# Nanobody variants against a Geoglobus DUF371 protein

Target, the DUF371 domain-containing protein from Geoglobus: MMSGTVTDEIHAKGHENITARHRTTLEVTKDAEITPRGDCIVGVRADKSVKDLNEEIKRRIREGAELKISLILPDYGKKITFHAAGSEKLELTHPTDVVIRKSDYTCPRTLGIHSEIASADIDREFADLLRDRKTTVILRIEV

Starting nanobody, numbered sequentially along the chain: EVQLVESGGGLVQAGGSLRLSCVASGIIVSTHIMAWYRQPPGNERDWVATIIGDVKYYADSVKGRFTVSRDNAKNTLYLQMNSLEPEDTATYYCWDLDTDIWGQGTLVTVSS

The predicted pose of the binder on its target:
Amino acid sequence: MMSGTVTDEIHAKGHENITARHRTTLEVTKDAEITPRGDCIVGVRADKSVKDLNEEIKRRIREGAELKISLILPDYGKKITFHAAGSEKLELTHPTDVVIRKSDYTCPRTLGIHSEIASADIDREFADLLRDRKTTVILRIEV
Amino acid sequence: EVQLVESGGGLVQAGGSLRLSCVASGIIVSTHIMAWYRQPPGNERDWVATIIGDVKYYADSVKGRFTVSRDNAKNTLYLQMNSLEPEDTATYYCWDLDTDIWGQGTLVTVSS
Repeated sequence: MMSGTVTDEIHAKGHENITARHRTTLEVTKDAEITPRGDCIVGVRADKSVKDLNEEIKRRIREGAELKISLILPDYGKKITFHAAGSEKLELTHPTDVVIRKSDYTCPRTLGIHSEIASADIDREFADLLRDRKTTVILRIEV
Repeated sequence: EVQLVESGGGLVQAGGSLRLSCVASGIIVSTHIMAWYRQPPGNERDWVATIIGDVKYYADSVKGRFTVSRDNAKNTLYLQMNSLEPEDTATYYCWDLDTDIWGQGTLVTVSS
């Protein structure tokens, strides 16, 4: 029997203003345009926000399940995998954004807390690839 | 146990063609993100191609010459390599991005 692991994916794109320099958070957004001030952002024009995730995944996250999160660049065959925690405090209701935090702070955008990484922890070669609007960025979530 | 076994490498003249195969067990290739990499002698592994569902991505150096594909009935990933150049000489690896498992590689040597 296959495991009860549930998976969802958010498909986004790069952007020339992605810097990936935020020390405590990592973000993907449906917004199409950003400035360099958005230093937590690693993907834009996402097809989903936290609100749009599979309902079973949202239920497990709200029950405090561990999240296995992968940031994937299929145009380059590159992947980063890390873990974060769910929490009963997570609303998962924001219509455009997905934020993953090292801290335990929660808000409607927050997908996970106690993250192993934030955007500044991303290898700089990987981060440089995000600076192209044509780069496909996939955020895969497994719980 | 997940296993990926590459085959089809060999010696070929410049301008020639080869088709590489990667037979998978322990996974269903059609549901995974699969990729081909190559390691030229004395160098690091370089990305060649990725397939996700029906969408295919290629490194600029092989675009137009190489085609990644799969046969779901045989649970096999393919790399069709045309118009080979000496710079394509490398050990070619298949990679299952979802399990982070690599095959053992198949050597391709392109002579001038």

Every structure and outcome here is a computer prediction, not a laboratory measurement.

## W95T

The first variant carries W95T in the binder's CDR3, and its predicted affinity increases. W95 only grazes the target's G77, and T95 makes no lasting contact. The gains lie nearby, where binder L97 now rests against G77 and binder D98 adds a salt bridge to target K79. Removing the bulky indole may let CDR3 settle against the target strand. This variant becomes the parent, the design on which further edits are made.

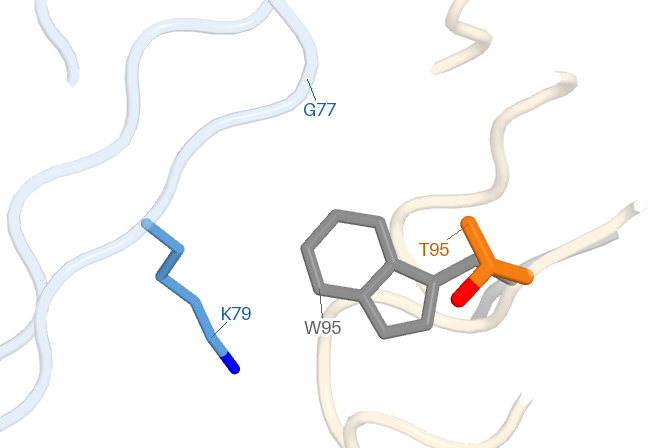
W95T near target G77 and K79, with the old side chain in gray, the new one in orange and target residues in blue. Each close-up shows one of several predicted models, with close polar atoms joined by dashes; the text counts only contacts that most of the models share.

## I33V, I52V and Y57F

With I33V in CDR1 and I52V and Y57F in CDR2, the binder is predicted to bind more weakly. In the parent, I33 lies against target I72 and R140, I52 against P74, and Y57 against P74 and D75. Each edit removes just a methyl or hydroxyl group, yet the variant has no reliable binding arrangement. The loss cannot be assigned to any one edit, and the parent stays.

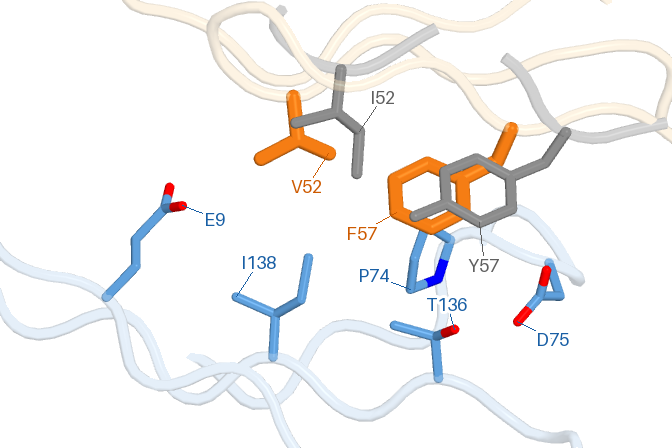
Y57F and I52V with target E9, P74, D75, T136 and I138.

## L97M

L97M, in CDR3, underperforms in silico. The parent's L97 covers target G77 with its side chain and hydrogen-bonds to K79 through its backbone. Methionine is similarly nonpolar but unbranched and more flexible. Its placement is too uncertain for contacts to explain the result, and the edit is set aside.

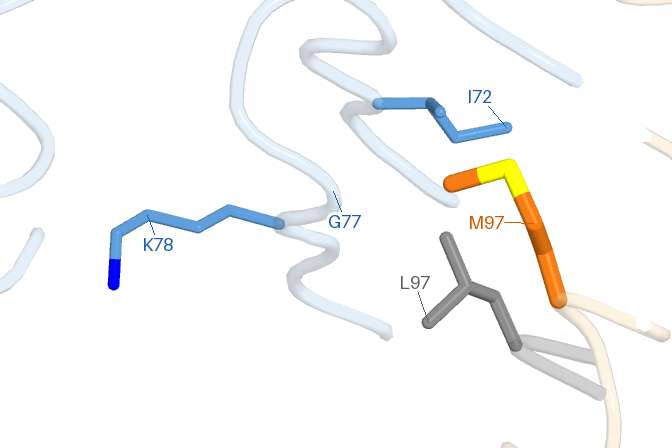
L97M with target I72, G77 and K78.

## I33T, I52F and Y57E

Combining I33T, I52F and Y57E is expected to reduce affinity sharply. The complex is not modelled with confidence, so only chemistry offers clues. Threonine brings a hydroxyl to a site facing target I72, phenylalanine adds bulk beside P74, and glutamate replaces a ring with a negative charge near D75. Any of these could contribute, and none is kept.

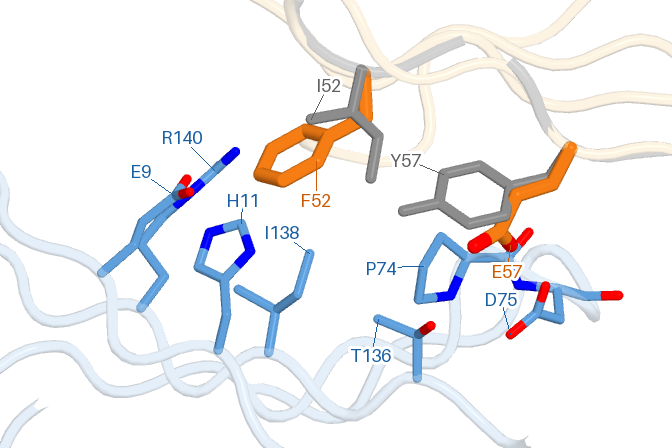
Y57E and I52F, laid onto the parent's pose, with target residues including P74, D75 and I138.

## Y57F, L97M and D98S

A variant with Y57F, L97M and D98S is predicted to bind more tightly. F57 retains the tyrosine's contacts with target P74 and D75, suggesting that they depend on the ring. M97 preserves the G77 contact and the backbone hydrogen bond to K79, and also reaches target I72. S98 gives up aspartate's salt bridges to K79 and R140, instead lying against R140 and hydrogen-bonding to it.

Elsewhere, binder I33 gains target I138, and binder D100 takes over the pairing with K79. Since L97M alone was unfavorable, its effect appears to depend on the accompanying edits. All three pass into the new parent.

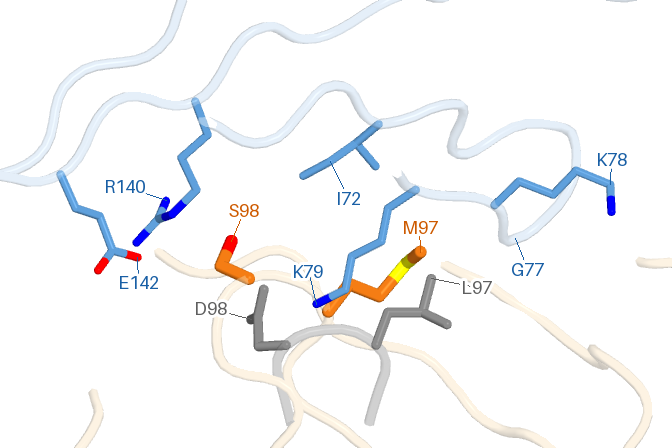
L97M and D98S with target I72, G77, K78, K79, R140 and E142.

## T95W

Restoring tryptophan through T95W is predicted to weaken binding. Whereas T95 has no persistent partner, W95 brushes target G77 and K79. Meanwhile binder I33 loses I138, M97 loses I72, and S98 no longer lies snugly against R140. Both comparisons at position 95 suggest that the large ring disturbs its neighbors' fit while adding little of its own. T95 stays.

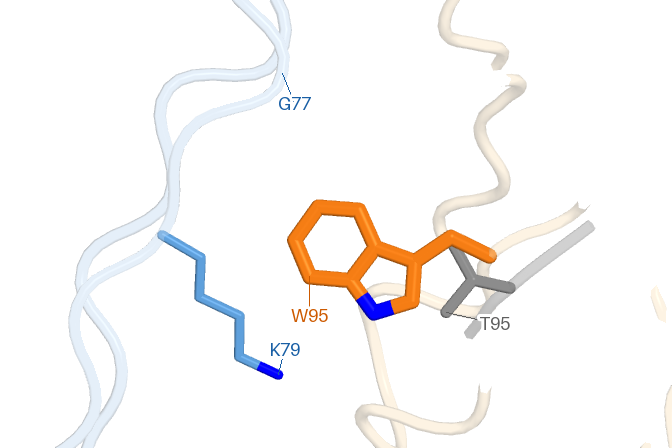
T95W with target G77 and K79.

## I33M, I52S and D100T

Under I33M, I52S and D100T together, predicted affinity decreases steeply. The parent's two isoleucines meet a nonpolar patch of the target, with I33 touching I72 and I138 and I52 touching P74 and I138, while D100 pairs with K79. The edits reshape the first side chain, make the second small and polar, and neutralize the third. No dependable complex emerges to separate these effects, and the parent is retained.

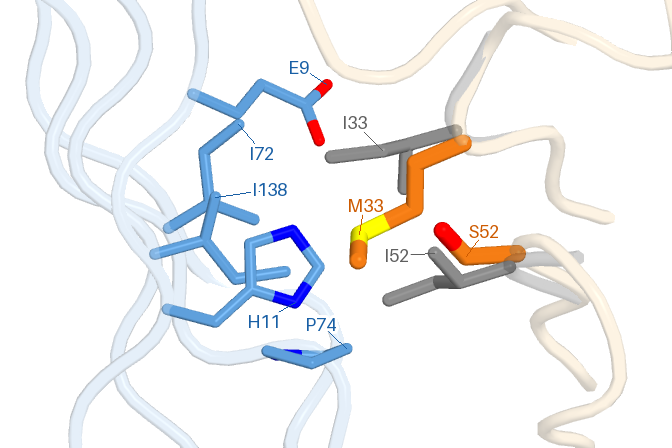
I33M and I52S, laid onto the parent's pose, with target E9, H11, I72, P74 and I138.

## I52V

On its own, I52V is expected to enhance affinity greatly. V52 touches target P74 and I138 just as I52 does, so the contacts do not explain the gain. Valine remains branched and nonpolar, and may simply fit the space with less strain. This variant becomes the parent.

Both I52V and Y57F appeared in the earlier unfavorable combination with I33V. That casts suspicion on I33V, although the CDR3 sequence was also different then.

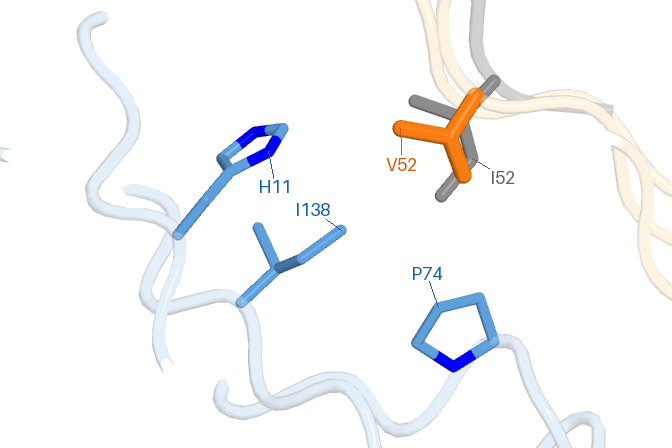
I52V with target H11, P74 and I138.

## F57V

The F57V variant is predicted to bind far more weakly. The binder's F57 spans target P74, D75 and T136, whereas V57 reaches only D75. Aromatic rings stack well against proline, and a short branched side chain apparently cannot replace that broad surface. The parent keeps F57.

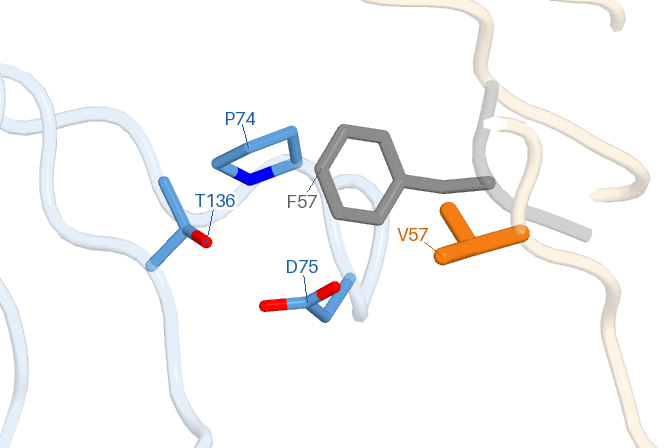
F57V with target P74, D75 and T136.

## S98D

Predicted affinity decreases when S98D returns aspartate to this CDR3 position. D98 still lies against target R140 and forms a salt bridge in place of serine's hydrogen bond, but neighboring M97 loses target I72. The charge pair may not repay the lost nonpolar contact and the cost of stripping water from a carboxylate. This comparison isolates a preference for serine, which stays.

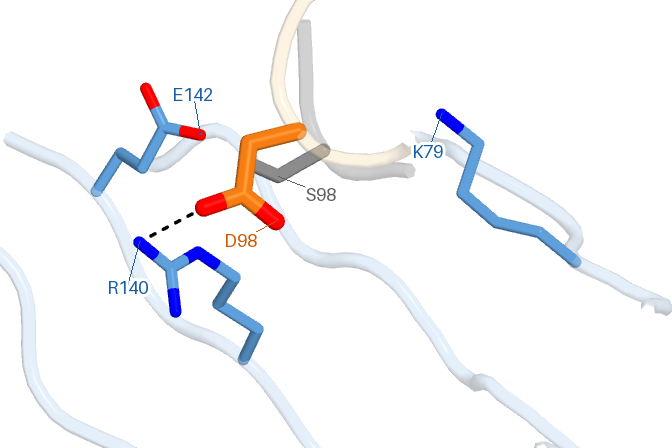
S98D with target K79, R140 and E142.

## M97H

M97H underperforms in silico by a wide margin. The binder's M97 lies across target I72 and G77, with its backbone bonded to K79. Histidine's rigid, polar ring is plausibly a poor match for a surface that has accommodated leucine and methionine, though the variant yields no trustworthy arrangement to confirm this. M97 remains.

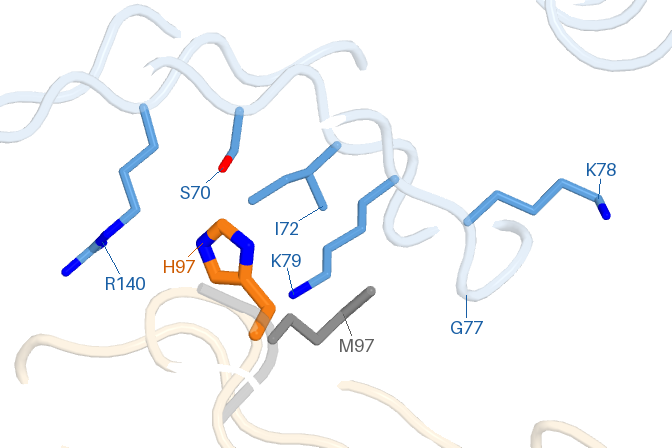
M97H, laid onto the parent's pose, with target residues including I72, G77 and K79.

## T50F, F57R and S98D

Together, T50F, F57R and S98D are predicted to weaken binding severely. The parent's T50, in CDR2, touches target P74 and hydrogen-bonds to its backbone. Phenylalanine is much larger and lacks threonine's hydroxyl. Arginine at 57 might pair with target D75 but sacrifices the aromatic ring, and S98D is already unfavorable alone. With the complex poorly defined, each edit's share is unknown, and all are discarded.

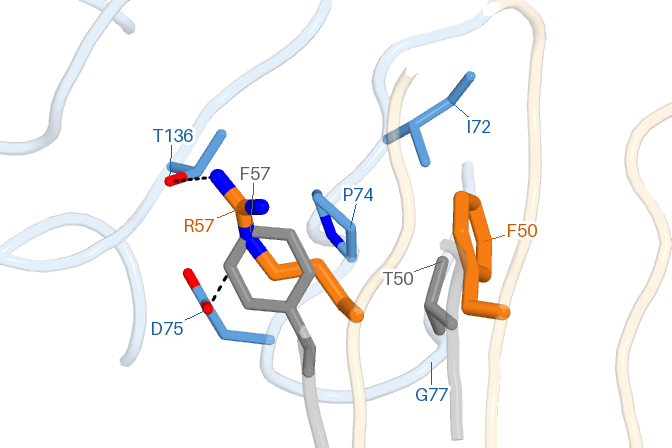
F57R and T50F with target I72, P74, D75, G77 and T136.

## T31Y

With T31Y in CDR1, predicted affinity is essentially unchanged. T31 makes only glancing contact with target R140, and Y31 skims both R140 and E9. The position seems to lie at the rim of the interface, where a larger side chain finds room but little to grip. The parent keeps T31.

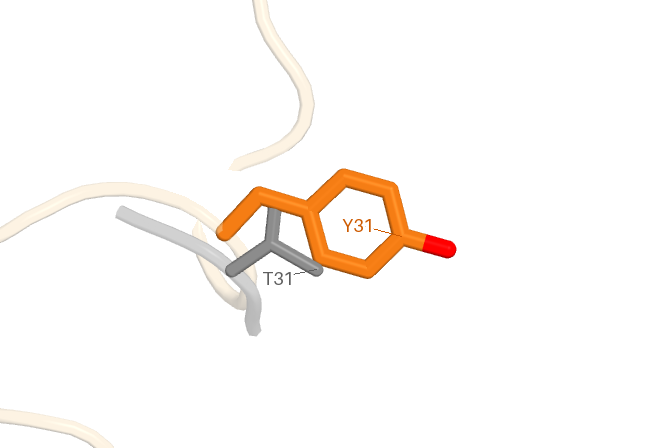
T31Y, with no target residue close enough to be drawn.

## I33T

The single edit I33T is expected to reduce affinity substantially. The binder's I33 sits against target I138, while T33 only brushes I138 and E9. Threonine retains the branching but is shorter and polar, and probably covers this nonpolar strand residue poorly. The result fits the losses seen in each combination that replaced I33, without proving their cause. Isoleucine stays.

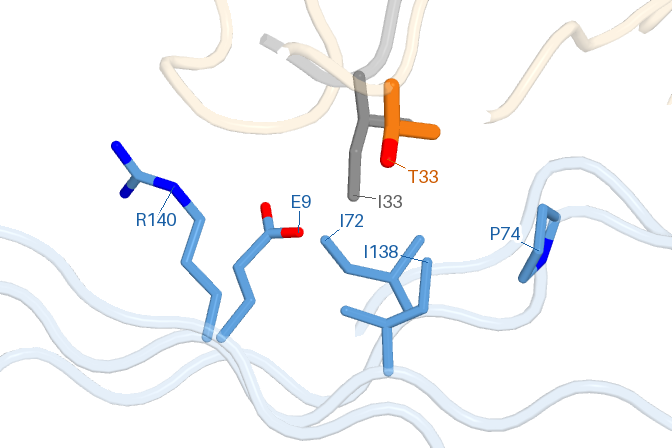
I33T with target E9, I72, P74, I138 and R140.

## D100I

D100I, in CDR3, brings a large decrease in predicted affinity. The parent's D100 forms a salt bridge with target K79, which isoleucine cannot make. The variant has no convincing docked arrangement, so the lost charge pair is a likely explanation rather than an observed one. The edit is not carried forward.

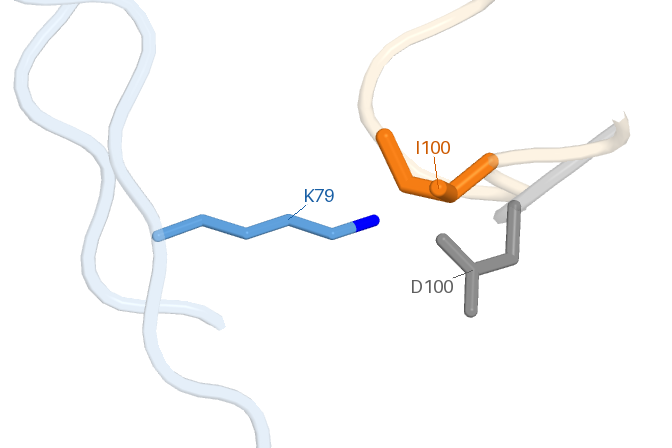
D100I, laid onto the parent's pose, with target K79.

## The resulting design

The best design overall is the parent established by I52V, which carries I52V, Y57F, W95T, L97M and D98S. It far outperforms the starting nanobody in silico, and its interface is modelled with confidence.

Final sequence: EVQLVESGGGLVQAGGSLRLSCVASGIIVSTHIMAWYRQPPGNERDWVATIVGDVKFYADSVKGRFTVSRDNAKNTLYLQMNSLEPEDTATYYCTDMSTDIWGQGTLVTVSS

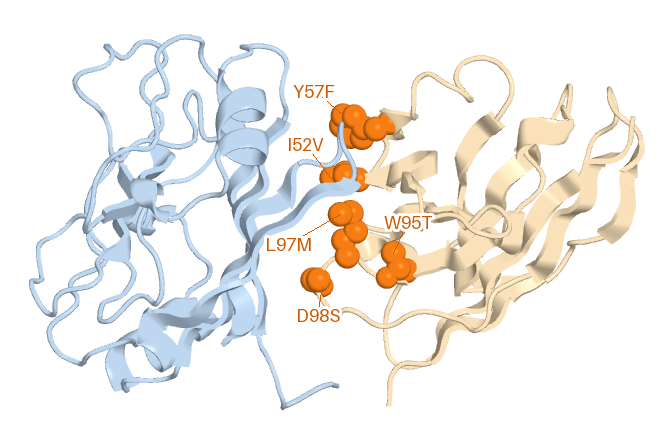
The whole final complex, with the target in pale blue, the binder in pale orange and side chains that differ from the start as orange spheres.

## What the predictions favor

The target favors closely fitted nonpolar side chains around its P74–Y76 loop and the adjoining strands. The binder's I33 covers I138, the compact V52 meets P74 and I138, and an aromatic ring at 57 spans P74, D75 and T136. M97 bridges I72 and G77, although methionine is favored only in combination with other edits. Framework W47, never varied, lies along D75, Y76 and G77.

Polar contacts complete the modelled interface. Binder Y37 and T50 hydrogen-bond to the target backbone at G77 and P74, respectively, and the backbone of M97 bonds to K79. The predictions favor an acidic side chain at 100 to pair with K79, but a small, neutral serine at 98 beside R140. Threonine suits position 95, apparently by leaving its neighbors room, while position 31 accepts threonine or tyrosine.

The predictions argue against tryptophan at 95, polar replacements such as T33 and H97, shrinking the ring at 57 to valine, and removing the charge at 100. They also caution against adding a salt bridge, as aspartate does at 98, at the expense of a neighboring nonpolar contact.